# Reshaping a nanobody against a Nonlabens PIN domain protein

The target, a PIN domain-containing protein from Nonlabens: MKDRIFVDSNIFIYLLDSKNLQKQRKAGSFLKSIEEADVQISTQVVKEFCNVMINKFKLSETTVRDSLSLFSRMSIADTPISLIQKAIQLKYKYQLQFYDSIIVAAALETHCNILYSEDMQHSQSIEGLQIINPFQN

The starting nanobody: EVQLVESGGGLVQPGGSLRLSCAASGRTSSLKIMGWFRQAPGQEREFVALIFLSTGSTDYSDSAKGRFTISRDNAKNTVYLQMNSLKPEDTGVYFCAASELPAFAFDYWGQGTQVTVSS

Predicted structure:
Amino acid sequence: MKDRIFVDSNIFIYLLDSKNLQKQRKAGSFLKSIEEADVQISTQVVKEFCNVMINKFKLSETTVRDSLSLFSRMSIADTPISLIQKAIQLKYKYQLQFYDSIIVAAALETHCNILYSEDMQHSQSIEGLQIINPFQN
Amino acid sequence: EVQLVESGGGLVQPGGSLRLSCAASGRTSSLKIMGWFRQAPGQEREFVALIFLSTGSTDYSDSAKGRFTISRDNAKNTVYLQMNSLKPEDTGVYFCAASELPAFAFDYWGQGTQVTVSS
Repeated sequence: MKDRIFVDSNIFIYLLDSKNLQKQRKAGSFLKSIEEADVQISTQVVKEFCNVMINKFKLSETTVRDSLSLFSRMSIADTPISLIQKAIQLKYKYQLQFYDSIIVAAALETHCNILYSEDMQHSQSIEGLQIINPFQN
Repeated sequence: EVQLVESGGGLVQPGGSLRLSCAASGRTSSLKIMGWFRQAPGQEREFVALIFLSTGSTDYSDSAKGRFTISRDNAKNTVYLQMNSLKPEDTGVYFCAASELPAFAFDYWGQGTQVTVSS
């Protein structure tokens, strides 16, 4: 059975971070290792990625648009109010940071088994979702 | 695995020109983007130029526009950075970078080549 995985935004932001080459390489290796997987991300990932390219690197429209091909094989989860309502429930039930609860809610609503995130507790399980830090091994 | 080797750095007077080369070897058929970054002592690496290998599309930092040109040899796994009208502010170590990802995200880096612009 093939895992459906959700990948948190900060992993993609490490790809753009030329100050921390070690994490940049680890993020690149991680993303290559999952290229055949059923990958879910939030629209926030794409927004943050674009914001860094536009505002930090001041890249041209063509380059920013072309770089979106990174996400072309990934499923992108929207954030409707119903998802926010679920995130609120998870926040109070599990005492999560609110933005973490949105990510967890998105992973649960898209039926992911695994959420890859550095910022949450490694090996934590929430309602059948396994949270894994891809840089902990 | 991909290895990147830069060459062509050196000492040049203001207003001069240099051409940097970056030769890629190993598993190069998977590369999607190559580019150049530079780093002055005590500063972060800054973006200079990139090229998408499938389309030939290029982009440049504001400081490089109009003075620098990135290009590639279609038959070889080599990219070039032609640097004209060099200024002391261009001094630094120039790093070649490459990505197997189809995005502005670099996971391979060369050792760097020193460019010094001074009178």

The site is mostly helical. Target residues L15, L16, F49, M53, F57, L59 and L70 offer hydrophobic surface, alongside polar Q24, K32, S60, T63, D66, S67 and S69. The nanobody meets it with CDR3, CDR2 and part of its framework.

All structures and outcomes here are model predictions, untested by experiment. Numbering runs sequentially along each chain, not by an antibody scheme. Each step swaps nanobody residues in the parent, the best design so far.

## F to Y at position 52, D to P at position 107

What comes of changing CDR2 and CDR3 together? The pair is computed to be favorable and is carried forward. F52 lay against target T63 and D66, and the tyrosine's hydroxyl allows hydrogen bonds to both. P107 gives up a salt bridge with target K32 to rest on target G28. Either swap could account for the gain.

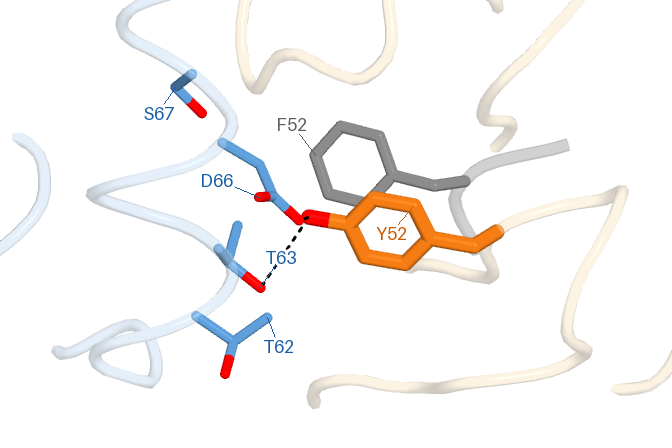
F to Y at position 52 near target T63 and D66, with the old side chain gray, the new orange and target residues blue. In every panel, a dashed line is a polar contact in that particular model; the text goes by what most predictions agree on, which may be fewer bonds.

## A to F at position 103, F to L at position 104

Can the aromatic ring move one place along CDR3? The move is computed to be strongly unfavorable, and no reliable pose emerges. The parent's F104 nestles among target L16, M53, F57 and L59. Leucine may underfill that space, or F103 may crowd target S67.

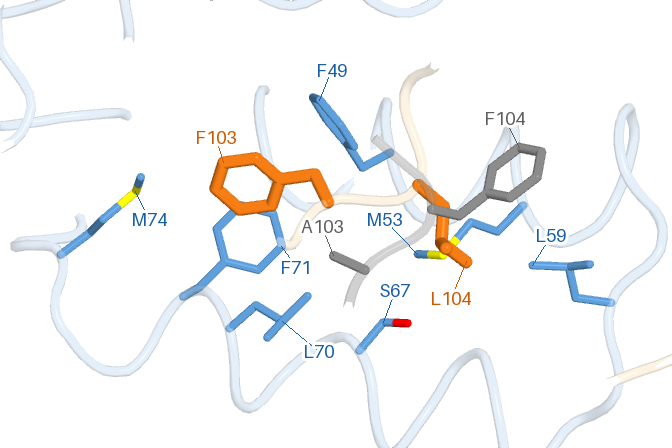
The swaps at 103 and 104, with target F49, M53, L59, S67 and L70.

## P to N at position 102, A to S at 103, F to W at 104

How does CDR3 take two polar residues and a larger ring? This step is computed to be strongly unfavorable. P102 only grazed the target, while A103 and F104 both met target S67. With no dependable pose for the variant, the cause stays open.

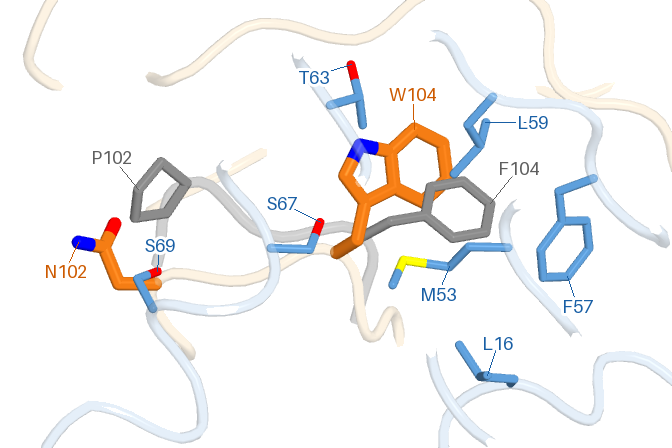
The swaps at 102 and 104, with target M53, F57, S67 and S69.

## L to F at position 101, A to V at position 103

Does more hydrophobic bulk suit CDR3? It is computed to be unfavorable, so the parent stays. F101 reaches target G28 and L31 as well as L70, and V103 still touches target S67. Nanobody Y52 and R45 lose hydrogen bonds to target D66 and Q24, perhaps offsetting the added packing.

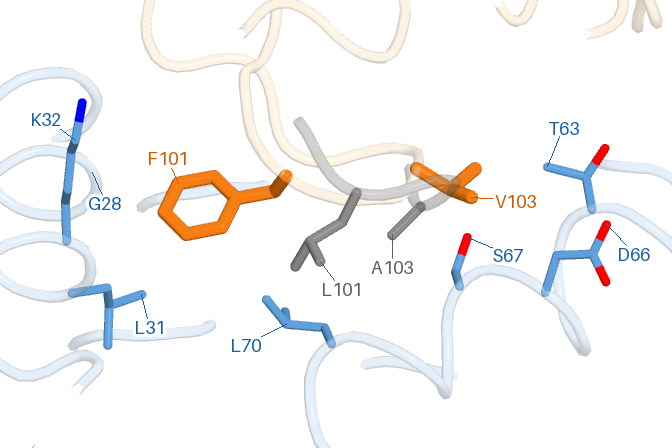
The swaps at 101 and 103, with target G28, L31, S67 and L70.

## P to N at position 102, A to S at 103, A to G at 105

What if the polar CDR3 pair comes with a glycine? The combination is computed to be favorable and becomes the parent. The backbone of N102 hydrogen-bonds to target S69. S103 bonds to the backbone of target S67, something alanine's methyl cannot do, and touches target L70. G105, like the alanine before it, makes little contact, while nanobody L101 gains target L15 and L31. The loop may seat better, though no single swap earns the credit.

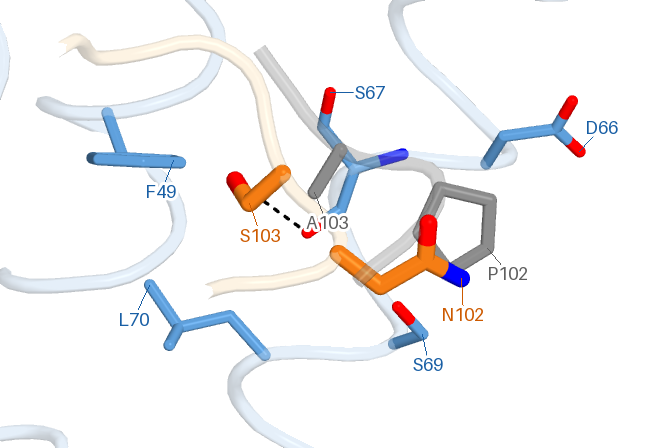
The swaps at 102 and 103, with target S67, S69 and L70.

## S to D at position 30, S to R at 57, F to W at 104

What follows from new charges in CDR1 and CDR2, plus tryptophan in CDR3? The result is computed to be strongly unfavorable, without a trustworthy pose. Neither serine had a steady contact, so suspicion falls on the well-packed position 104, but this step cannot settle it.

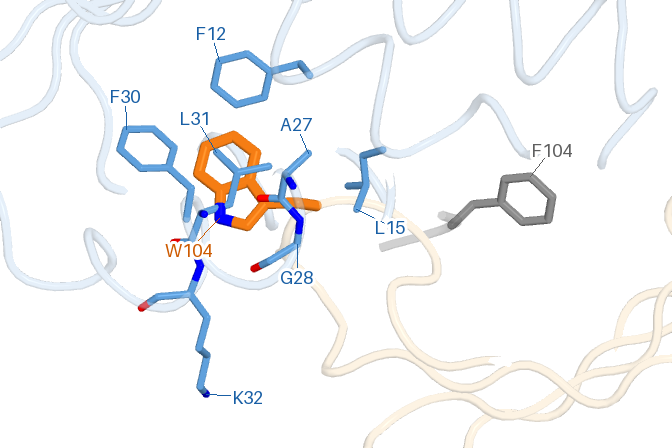
F to W at position 104, overlaid on the parent's pose, with target F12, L15 and L31.

## I to L at position 33, S to R at 57, E to Y at 100

How does this set of swaps, one per CDR, fare? It is computed to be favorable, and all three are kept. Where serine made no steady contact, the long, positive R57 lies against target T62 and forms a salt bridge with target D66. Y100 keeps the packing on target K32 and adds a backbone hydrogen bond to it. Position 33 has no steady contact either way. The new polar links plausibly explain the gain.

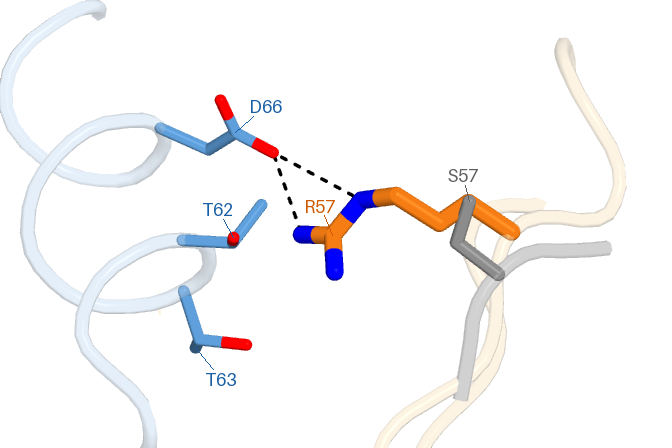
S to R at position 57, with target T62, T63 and D66.

## D to A at position 59, Y to F at 100, F to T at 104

Can three interface side chains be trimmed? Trimming is computed to be strongly unfavorable, leaving the pose uncertain. Alanine cannot make the hydrogen bonds from D59 to target S60 and T63, and threonine offers far less hydrophobic surface than F104. Both losses probably matter more than the hydroxyl of Y100.

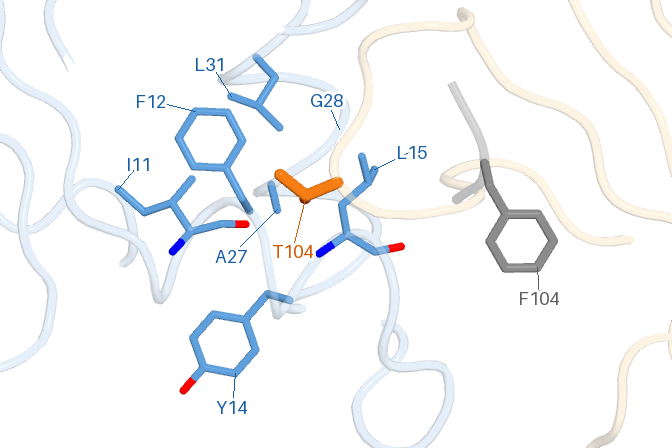
F to T at position 104, overlaid on the parent's pose, with target F12, L15 and L31.

## N to I at position 102, F to W at 104, F to Q at 106

What do these alternating CDR3 swaps do? Together they are computed to be strongly unfavorable, and the model finds no convincing pose. In the parent, N102, F104 and F106 bond through their backbones to target S69, S67 and Q24. New side chains could disturb that loop shape.

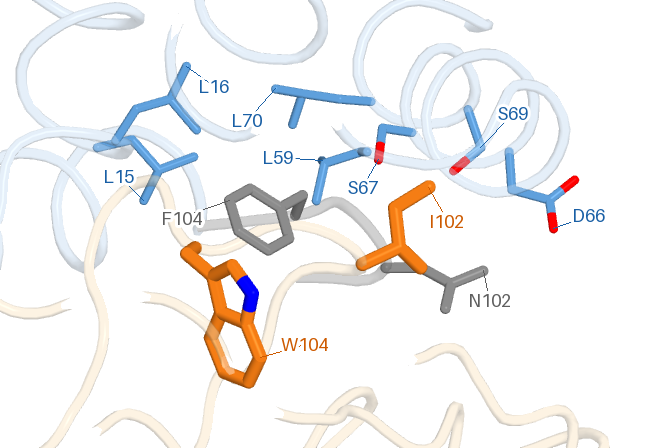
The swaps at 102 and 104, overlaid on the parent's pose, with target L16, L59, S67 and S69.

## S to D at position 30, S to K at 54, F to W at 104

How does tryptophan fare with charges at these CDR1 and CDR2 positions? The step is computed to be about neutral, and the parent stands. W104 retains target L16, F57, L59 and the backbone bond to S67, trading M53 for T63. D30 just brushes target K32, which the nanobody's own K32 now approaches, and K54 finds no steady partner. Tryptophan can evidently fit.

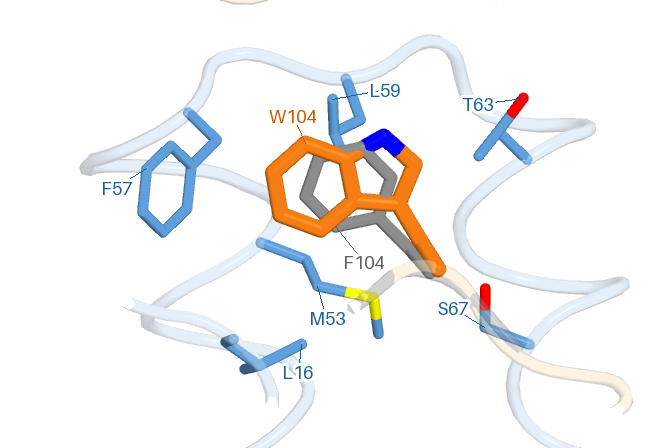
F to W at position 104, with target L16, M53, F57, L59 and T63.

## S to A at position 103, P to E at position 107

What happens when CDR3 regains its alanine and an acid? The pair is computed to be unfavorable and is dropped. A103 loses the hydrogen bond to target S67 and the contact with L70. E107 keeps proline's contacts with target R25 and G28 but loses L15. These losses seem to outweigh a new salt bridge from nanobody E1 to target R25.

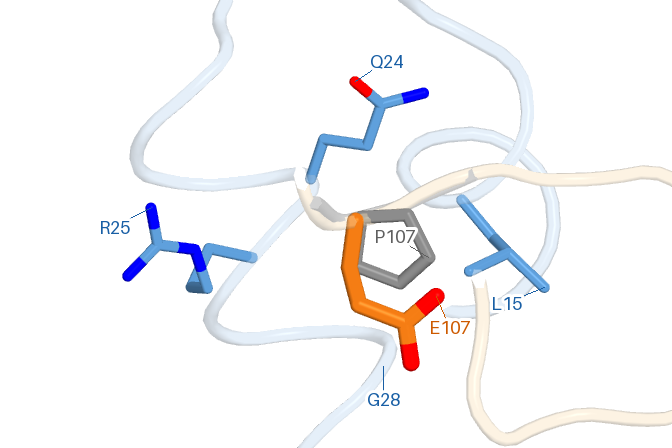
P to E at position 107, with target L15, R25 and G28.

## D to L at position 59, L to K at 101, S to H at 103

Does the site accept reshuffled polarity across CDR2 and CDR3? These swaps are computed to be strongly unfavorable, with no credible pose. L59 on the nanobody cannot replace aspartate's hydrogen bonds. K101 brings a positive charge where leucine lay among target L15, L31, K32 and L70, and H103 alters the side chain bonded to target S67. Any of these could be responsible.

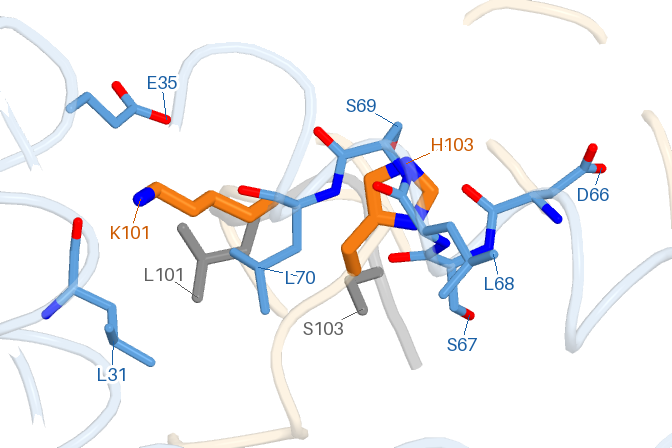
The swaps at 101 and 103, overlaid on the parent's pose, with target L31, E35, S67 and L70.

## R to V at position 57, L to V at 101, G to L at 105

What is the effect of two valines and a leucine in CDR2 and CDR3? It is computed to be strongly unfavorable. V57 loses the salt bridge to target D66, and the shorter V101 holds none of leucine's contacts. L105 does reach target L15, F49 and L70, but nanobody N102 loses its bond to target S69. The new packing apparently cannot compensate.

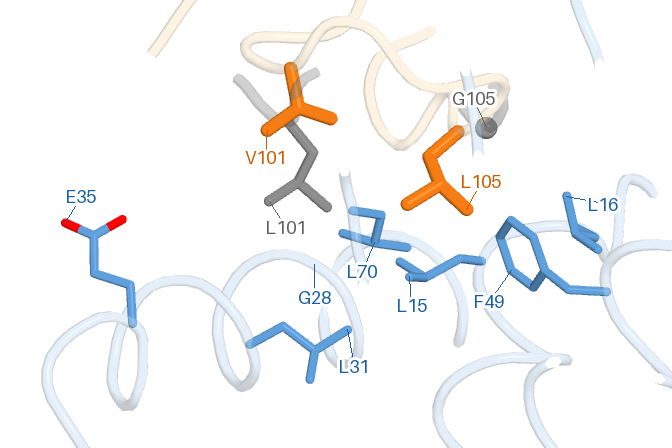
The swaps at 101 and 105, with target L15, L31, F49 and L70.

## S to D at position 30, F to W at position 104

What do these two do with position 54 left alone? They are computed to be roughly neutral and are not kept. W104 again exchanges target M53 for T63, and D30 skims target K32. The same residues lost the pose when introduced alongside R57 in an earlier parent, so context seems to matter.

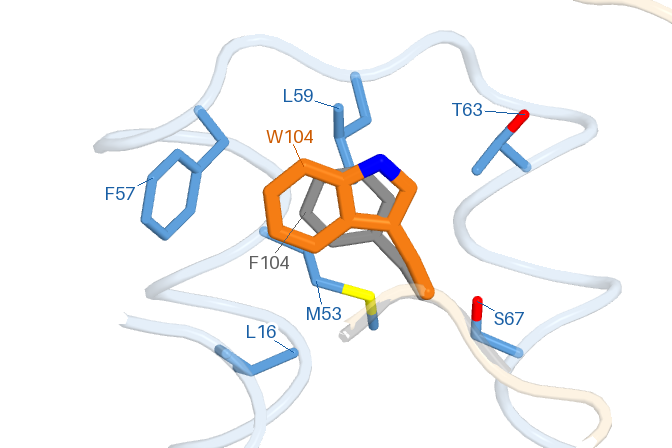
F to W at position 104, with target M53, F57, L59 and T63.

## T to N at position 55, F to W at position 104

And if tryptophan comes with a CDR2 asparagine? This pairing is computed to be strongly unfavorable. Yet W104 keeps all of phenylalanine's contacts, and position 55 has no steady contact before or after. The contacts do not explain the drop.

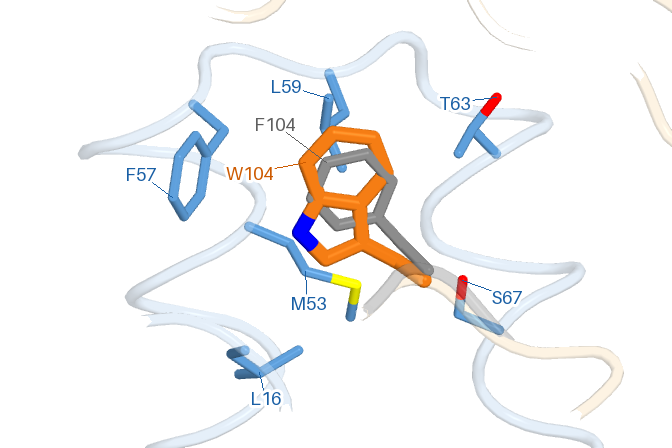
F to W at position 104, with target L16, M53, F57 and L59.

## L to F at position 101, S to F at position 103

How do two more rings in CDR3 fare? They are computed to be about neutral, so the parent remains. F101 touches target G28 and L31 but leaves L15, K32 and L70. F103 covers target L15, S67 and L70 without serine's hydrogen bond, and nanobody N102 loses its bond to target S69. Gains and losses appear to cancel.

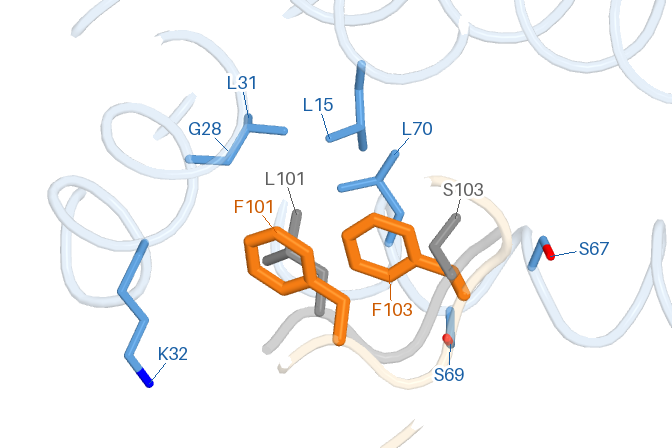
The swaps at 101 and 103, with target L15, L31, S67 and L70.

## What the target asks of a binder

The best design is computed to be far more favorable than the start, with a confidently predicted interface. It carries the swaps to L33, Y52, R57, Y100, N102, S103, G105 and P107.

Its sequence: EVQLVESGGGLVQPGGSLRLSCAASGRTSSLKLMGWFRQAPGQEREFVALIYLSTGRTDYSDSAKGRFTISRDNAKNTVYLQMNSLKPEDTGVYFCAASYLNSFGFPYWGQGTQVTVSS

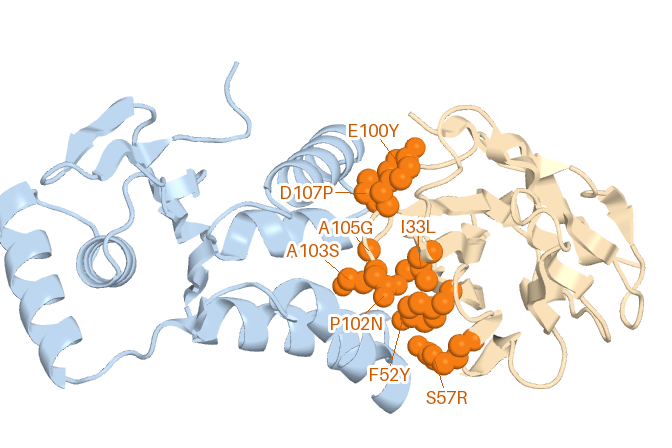
The final complex, target pale blue and nanobody pale orange, with side chains that differ from the start as orange spheres.

The predictions favor a CDR3 with two hydrophobic anchors: F104 against target L16, M53, F57 and L59, and L101 against target L15, L31 and L70. Around them, they favor a small hydrogen-bonding side chain at 103, backbone bonds from Y100, N102, F104 and F106, and proline at 107 beside target R25 and G28.

In CDR2, they favor a long positive residue at 57 for target D66 and aspartate at 59 for target S60 and T63. The framework contributes too: F37 and F47 meet target F57 and L59, E44 pairs with target K19 and K56, and W109 bonds to target Q24.

The predictions argue against smaller side chains at 104, a short or charged one at 101, and nonpolar replacements at 57 or 59. Tryptophan at 104 and extra rings at 101 and 103 at best break even. Because the swaps always come in groups, these preferences are inferences about each position.